The target is primosomal replication protein N from a Burkholderiaceae bacterium: MNQLRIRGKPVAKSALRYTPAGIAVLEASFAHEATVTEAAAERTLTFEFAAIALGAVAQALDREPLGKPMTLEGFIAPRTRRSTRLVMHITEFKITD

The starting design is an 88-residue minibinder: GRERVLYEEDGSRIYYDFERVEEDGDLRVPIRVKGRNSDGEDVTVLYEITADQFESDDPTDEEIEAEIDRFFRRNIRRARERVREANQ

Here is the predicted structure of the unmutated complex.
Amino acid sequence: MNQLRIRGKPVAKSALRYTPAGIAVLEASFAHEATVTEAAAERTLTFEFAAIALGAVAQALDREPLGKPMTLEGFIAPRTRRSTRLVMHITEFKITD
Amino acid sequence: GRERVLYEEDGSRIYYDFERVEEDGDLRVPIRVKGRNSDGEDVTVLYEITADQFESDDPTDEEIEAEIDRFFRRNIRRARERVREANQ
């Protein structure tokens, strides 16, 4: 199981590009803020994270302006085979009011 | 990098250039595919090849060009369509 669900707003987006197979790719950075409970204590989290979208999701995200809050679903993976940096792969998103 | 022609017919030309970019120890090769859209505007469509497309960890420019040419030989219709539909 590798499933991630997180709220964020896009603060930067790449232009669309394409893989050799012709699949659309979009990279983005999201700002996240939340209060979470961990070990019976509340923590406020504020951070940015890197994300990538492929195919129809990439095209849909490309059309959205920066700054709109979103709920993102997907999974995490290394940025490259050798990287210790993780990136969220967005498989679905919804605009959050 | 220098521009190379991908497609030329009836006065319509599509070209590309590429860059070498290293990220986290891995090669990325962004490719800029250039032409005119259906409105007559100069446009660029972005592609990218990653290190896993090459047998060598350090391909030459000629090896990169050969891979790009091989890829677009099989995909030129889609590339032309994307150029025609692209915005400036």

The site has two main parts. One is a target strand carrying Arg17, Tyr18 and Thr19, which leads into a turn at Pro20 and Ala21 and on to Gly22. The other is a positively charged target loop running from Arg79 to Arg85. At the start, binder Leu46 and Glu48, in the fourth strand, form backbone hydrogen bonds with target Tyr18, the binder's helix lies against the turn, and binder Glu23, Asp24 and Asp26 meet the loop. Both chains have an Arg82.

Each step makes one or more swaps in the baseline, the best design so far. All structures and binding effects described here are computed estimates, which only experiments could confirm.

The first step, D26A + I49L, is predicted to impair binding. Binder Asp26, in the third strand, hydrogen-bonds to target Thr80 and forms a salt bridge with target Arg82, while binder Ile49 only grazes target Pro20. Alanine can make neither polar interaction, a plausible cost. However, the variant cannot be placed reliably on the target, and either swap could be responsible.

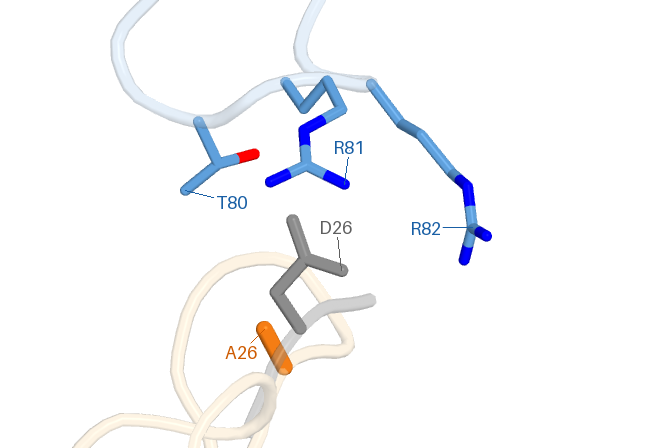
D26A beside target Thr80, Arg81 and Arg82, with the old side chain in gray, the new one in orange and target residues in blue. Throughout, dashed lines are the polar contacts of just the one model drawn; only those that persist from model to model count as bonds in the text.

D24Q + Y47F also ranks worse than the starting design. In the baseline, binder loop residue Asp24 hydrogen-bonds to target Ser83, and Tyr47 in the binder's fourth strand rests on target Tyr18. The swaps remove a negative charge near the basic loop and a hydroxyl from the ring, but the modelled complex is too uncertain to show which matters.

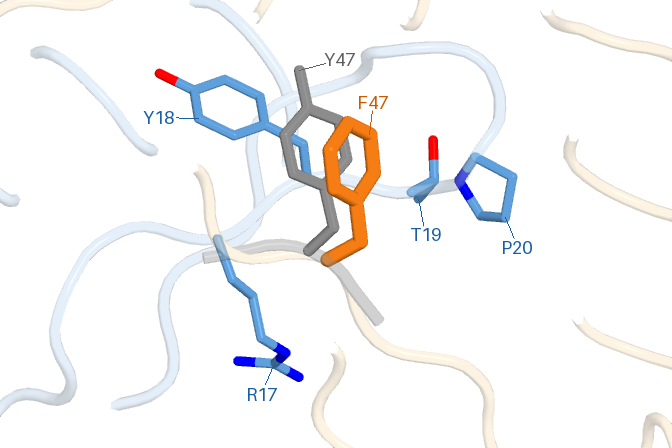
Y47F with target Arg17, Tyr18, Thr19 and Pro20.

With Y47R + D57E, the design comes out behind in the prediction. Arginine replaces the binder ring that lies against target Tyr18, bringing positive charge to an arginine-rich site. The other swap lengthens a binder loop residue at the edge of target Arg82. Lost aromatic packing could contribute, though no dependable arrangement of the chains emerges.

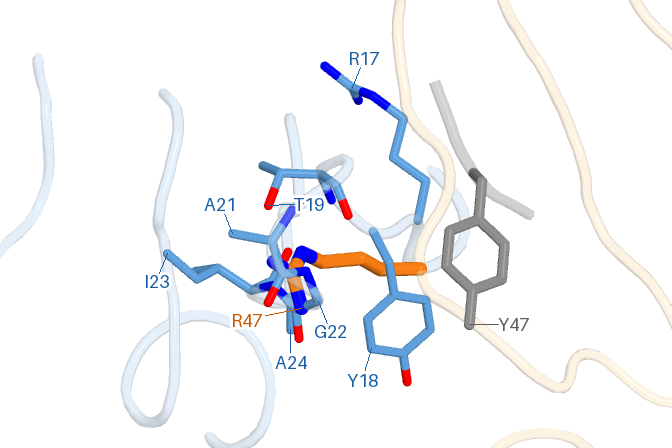
Y47R, overlaid on the baseline's pose, near target Arg17, Tyr18 and Thr19.

A51P + R80A ranks worse, so the starting design remains the baseline. Neither Ala51, in a binder loop, nor Arg80, in the binder's helix, touches the target consistently, and the variant's placement is uncertain. The contacts do not explain this result.

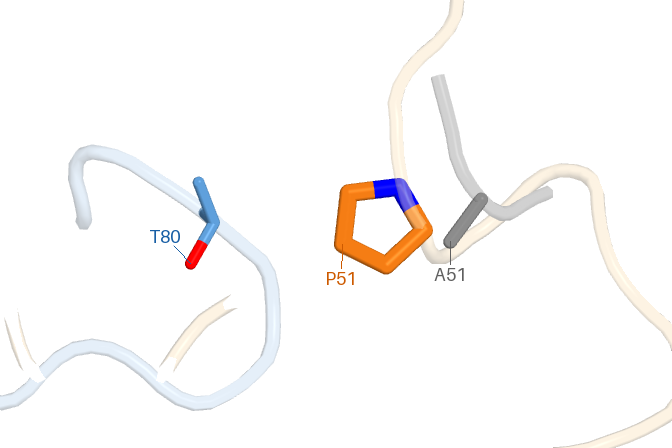
A51P near target Thr80.

The single swap F71L is predicted to improve binding greatly. At this position in the binder's helix, both phenylalanine and leucine lie against target Pro20, but the surroundings change. Binder Tyr47 now reaches target Thr19 and Pro20, and binder Ile49 closes on that proline as binder Gln53 leaves it. The smaller, still hydrophobic leucine may let the target's turn settle more snugly between the binder's helix and strand. Leu71 joins the baseline.

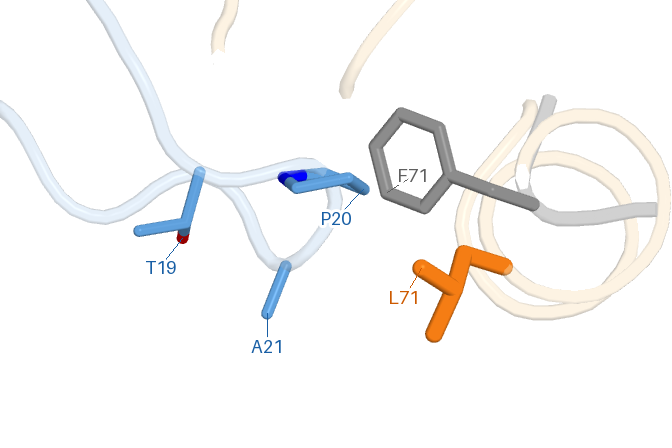
F71L with target Thr19, Pro20 and Ala21.

P30F + L46P comes out ahead in the prediction, and both swaps are kept. Pro30, in the binder's third strand, has no lasting target contact, whereas Phe30 lies against target Arg17; aromatic rings generally suit arginine's flat, charged end. Binder Pro46 preserves leucine's contact with that arginine and its backbone hydrogen bond to target Tyr18. Several salt bridges to the target loop disappear. The new ring may outweigh that loss, but neither swap is tested alone.

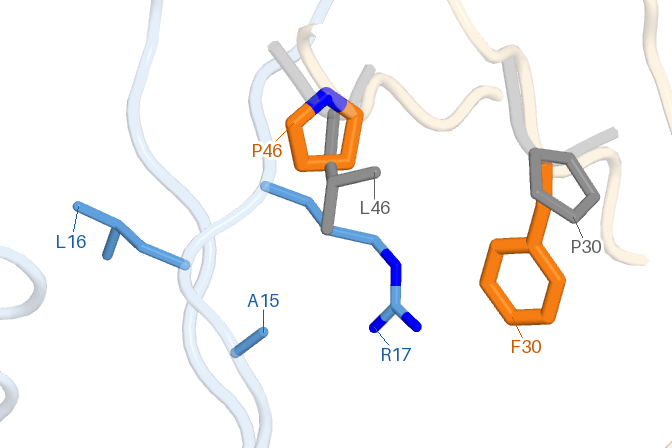
P30F + L46P beside target Ala15, Leu16 and Arg17.

P46A + R82D ranks far worse. Binder Ala46 retains proline's contacts with target Arg17 and Tyr18. In the helix, however, binder Arg82 lies along target Tyr18 and hydrogen-bonds to it and to the backbone of target Gly22, and Asp82 keeps none of this. Aspartate is probably too short and polar to cover the tyrosine ring.

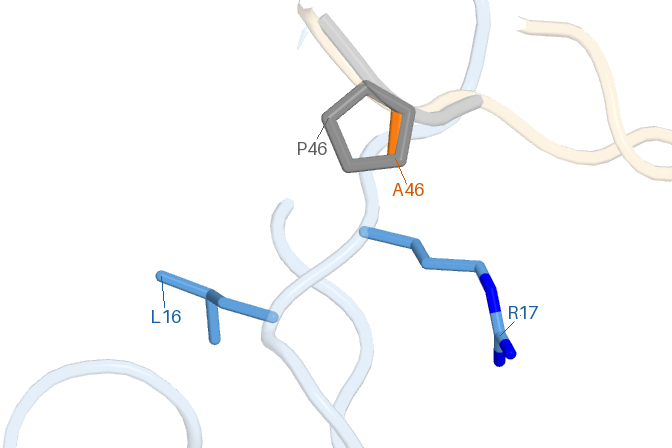
P46A with target Leu16 and Arg17.

A51S + D57P is predicted to improve binding. Both positions lie in the binder loop facing target Arg82. Where Ala51 simply rests against that arginine, Ser51 hydrogen-bonds to it through its own backbone, and Pro57 makes a firmer contact than the glancing Asp57. Binder Asn75 also gains contact with target Ala21. Since the new hydrogen bond does not use serine's hydroxyl, the benefit may come from loop shape. The pair is carried forward.

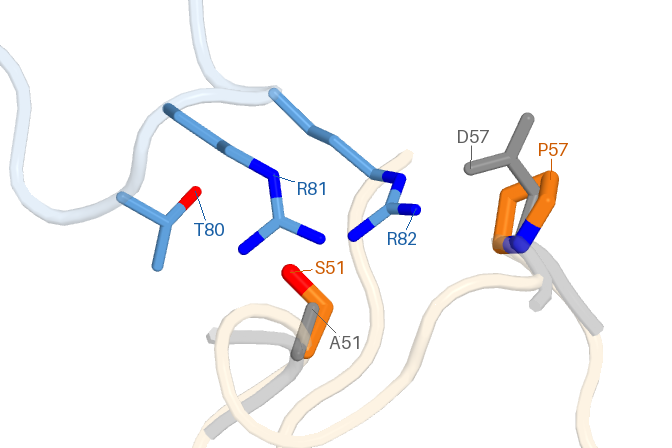
A51S + D57P alongside target Thr80, Arg81 and Arg82.

S56Q leaves predicted binding about the same and is not adopted. Serine and glutamine both merely brush target Arg82, which suggests that this binder loop side chain contributes little to the interface.

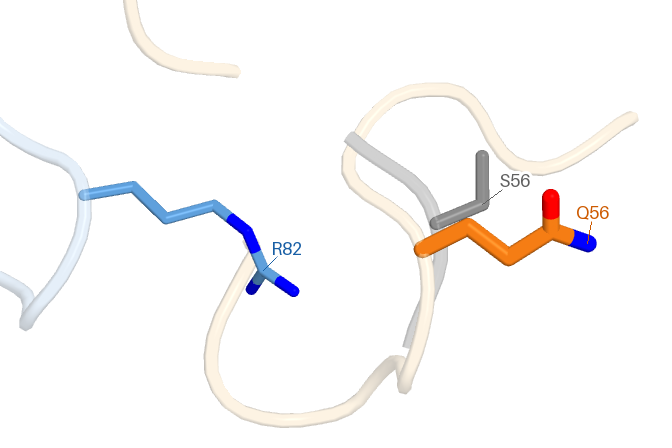
S56Q near target Arg82.

In the same loop, D52W + S56K comes out behind in the prediction. Binder Asp52 touches target Thr80 and holds target Arg81 through a salt bridge and hydrogen bonds involving the backbone. Neither Trp52 nor Lys56 engages the target steadily, and binder Ser51 and Phe54 lose their backbone bonds to target Arg82. Removing an acid and adding a base probably suits this positive surface poorly, despite new hydrogen bonds from binder Asp24 and Asp26.

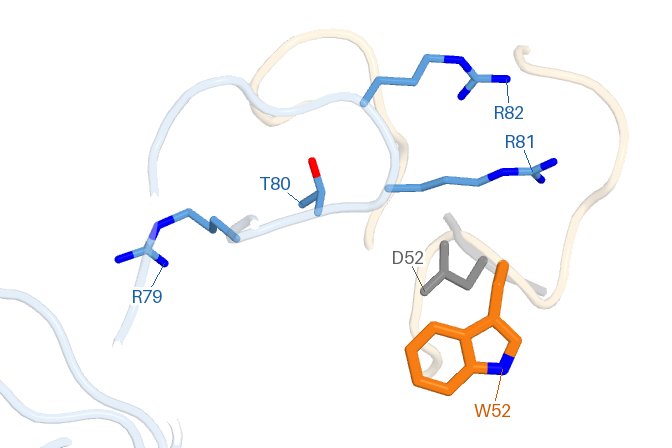
D52W with target Arg79, Thr80, Arg81 and Arg82.

E55S + F72Y ranks worse than the baseline. Binder Ser55 keeps the loop's backbone hydrogen bond to target Arg82, and Tyr72 in the binder's helix meets target Pro20 as phenylalanine does. The contacts offer no explanation, although the lost negative charge or a hydroxyl in a nonpolar patch could carry a cost.

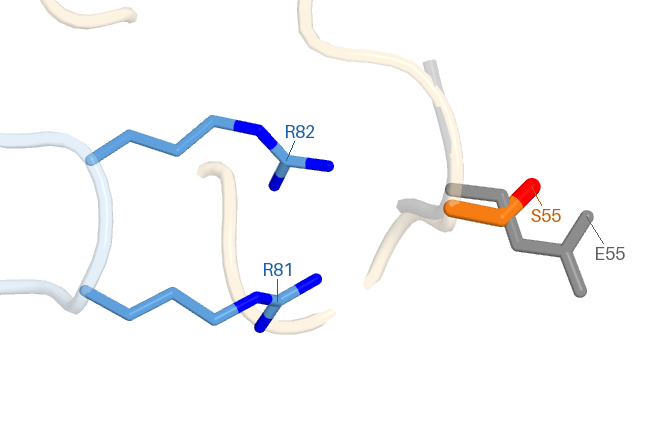
E55S beside target Arg81 and Arg82.

E48Q + L71Q is predicted to impair binding severely. Binder Glu48 pairs with the backbone of target Tyr18 and forms a salt bridge with target Arg79, though it also sits near the like-charged target Glu27. Binder Leu71 covers target Pro20. The glutamines remove the charge at one position and make the other polar. Either could hurt, and the variant has no trustworthy placement from which to judge.

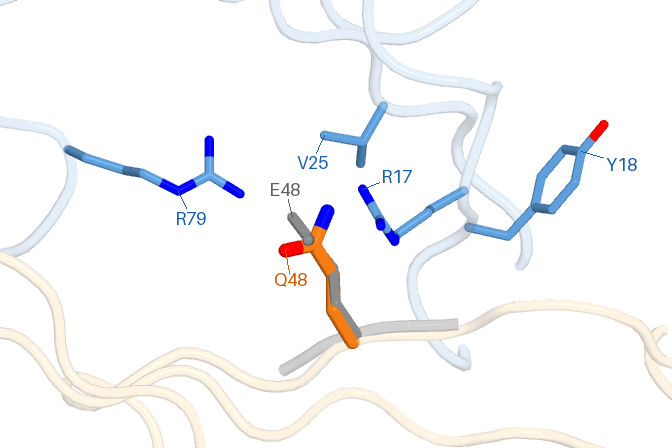
E48Q, overlaid on the baseline's pose, with target Arg17, Tyr18, Val25 and Arg79.

On its own, F72T ranks far worse. The ring of binder Phe72 sits against target Pro20, which threonine scarcely reaches, and binder Asn75 loses its contact with the proline too. Here the effect belongs to a single swap, and the likely lesson is that the proline's nonpolar ring needs a large hydrophobic partner at position 72.

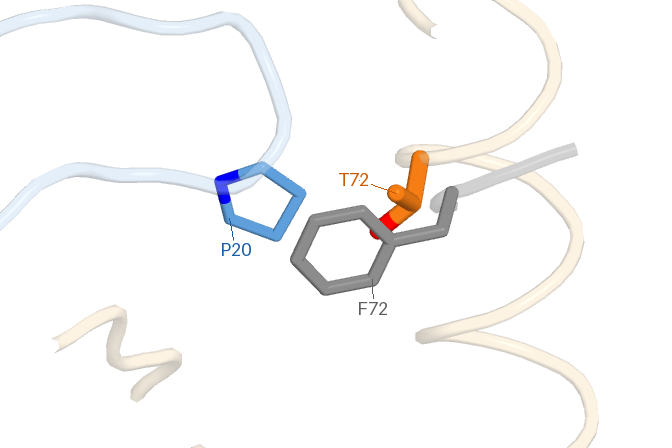
F72T next to target Pro20.

P46I + R82L comes out about level in the prediction, leaving the baseline unchanged. Binder Ile46 maintains the contacts with target Arg17 and Tyr18. Binder Leu82 still covers that tyrosine but gives up arginine's hydrogen bond to target Gly22, while binder Arg78 shifts its own bond from target Ala21 to Gly22. Position 82 may not need a charge, although the swaps could be offsetting each other.

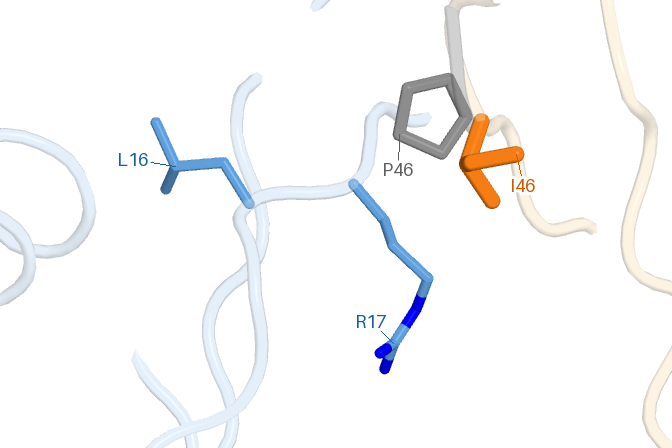
P46I with target Leu16 and Arg17.

The prediction puts P46V + S51T far behind. Binder Val46 makes the same contacts as proline, but Thr51 loses serine's backbone hydrogen bond to target Arg82, and its binder neighbors Thr50 and Asp52 both come away from target Thr80. Threonine's branched side chain may distort this stretch, though a contribution from valine cannot be excluded.

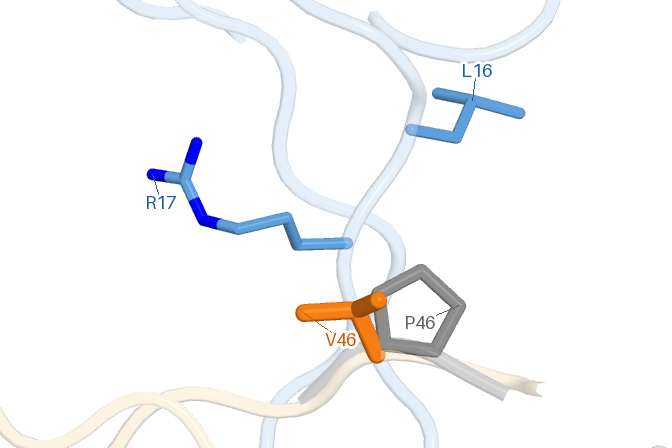
P46V beside target Leu16 and Arg17.

In the binder's helix, L71E + N75K is predicted to impair binding sharply. Glu71 still touches target Pro20, while Lys75 keeps asparagine's contact with target Ala21 and loses the proline. The backbone bond from binder Phe54 to target Arg82 also goes. Charged groups are costly to withdraw from water, so they probably make poor partners for this nonpolar turn even when they reach it.

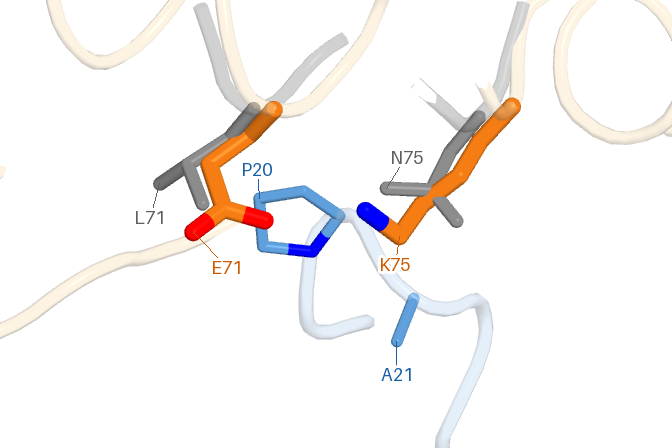
L71E + N75K with target Pro20 and Ala21.

E23D + R82M ranks better and becomes the baseline. Asp23, in the binder's second strand, remains near the like-charged target Glu27. Binder Met82 trades arginine's hydrogen bond to target Gly22 for packing against it, and still covers target Tyr18; binder Arg78 loses its bond to target Ala21. A long, flexible, uncharged side chain may fit this surface well, but its effect cannot be separated from that of the shorter acid.

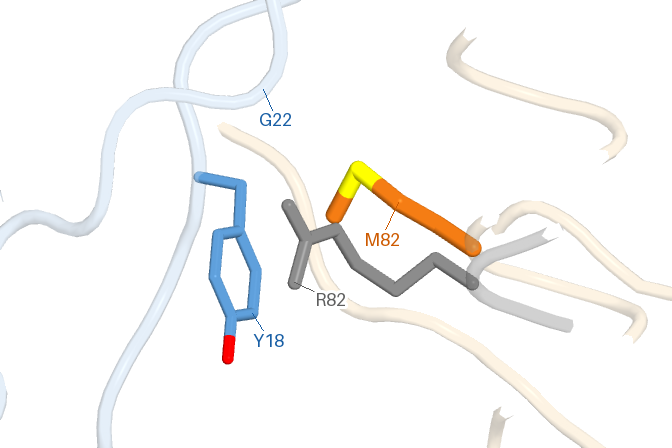
R82M beside target Tyr18 and Gly22.

P46L + F54R comes out far behind in the prediction. Restoring leucine at binder position 46 preserves the contacts with target Arg17 and Tyr18. In the binder loop, Arg54 loses the backbone hydrogen bond that Phe54 makes to target Arg82, and binder Ile49 and Thr50 part from target Pro20 and Thr80, respectively. One plausible reading is that a new positive charge unsettles the loop beside the target's arginines.

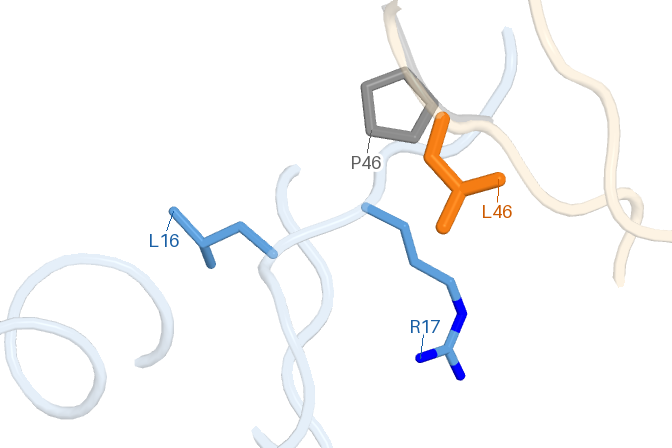
P46L near target Leu16 and Arg17.

E55D + F72R is predicted to impair binding, so the baseline stands. Binder Asp55 retains both the charge and the backbone bond to target Arg82. Binder Arg72 loses phenylalanine's contact with target Pro20, and binder Asn75 slips off target Ala21. This fits the need for hydrophobic cover suggested by F72T, although the swap at 55 may contribute.

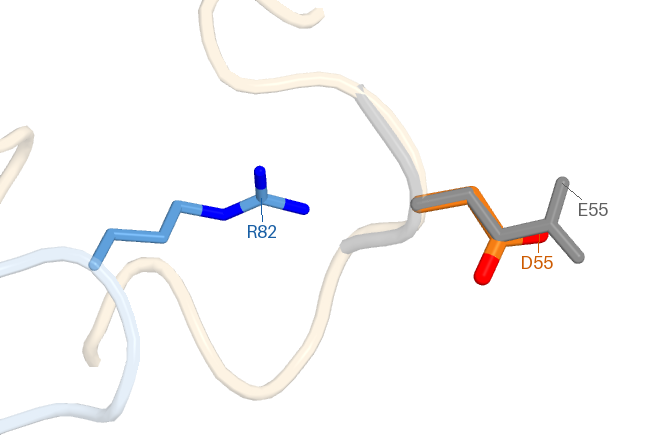
E55D next to target Arg82.

The best design overall carries E23D + P30F + L46P + A51S + D57P + F71L + R82M. It ranks far better than the start, and its interface is predicted with confidence.

Its sequence is: GRERVLYEEDGSRIYYDFERVEDDGDLRVFIRVKGRNSDGEDVTVPYEITSDQFESPDPTDEEIEAEIDRLFRRNIRRAREMVREANQ

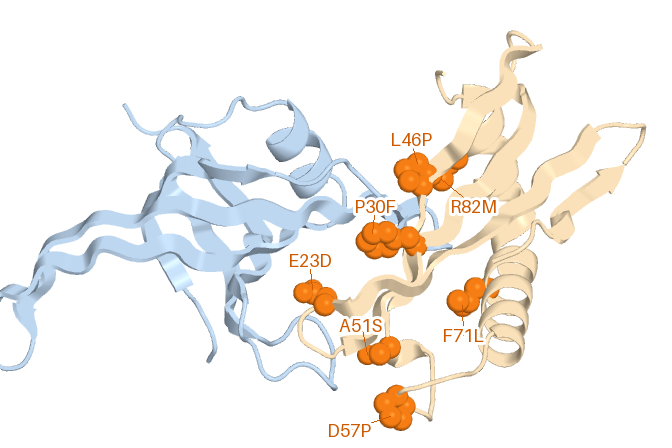
The whole final complex, with the target in pale blue, the binder in pale orange and the side chains that differ from the start as orange spheres.

Against this target, the predictions most clearly favor a well-fitted hydrophobic surround for target Pro20. That means leucine at binder position 71 and phenylalanine at 72, supported by binder Tyr47, Ile49 and Asn75. The preferred size depends on the position, since trimming phenylalanine to leucine helps at 71 while cutting it to threonine hurts at 72. Every variant with a more polar or charged residue at either position ranks worse.

Along the target strand, the favored design keeps backbone hydrogen bonds from binder positions 46 and 48 to target Tyr18. Several side chains at 46 preserve that pairing, with proline in the best design. The predictions also favor designs with an aromatic ring at binder position 30 against target Arg17, and a long side chain such as methionine at binder position 82 over target Tyr18 and Gly22, though both preferences rest on paired swaps.

At the target's basic loop, the predictions favor keeping binder Asp24, Asp26, Glu48 and Asp52, together with a loop containing Ser51 and Pro57 that presents the backbone of Phe54 and Glu55 to target Arg82. With the same caution about paired swaps, they argue against adding positive charge to that binder loop, placing proline or threonine at 51 or tryptophan at 52, and putting a short acid at binder position 82.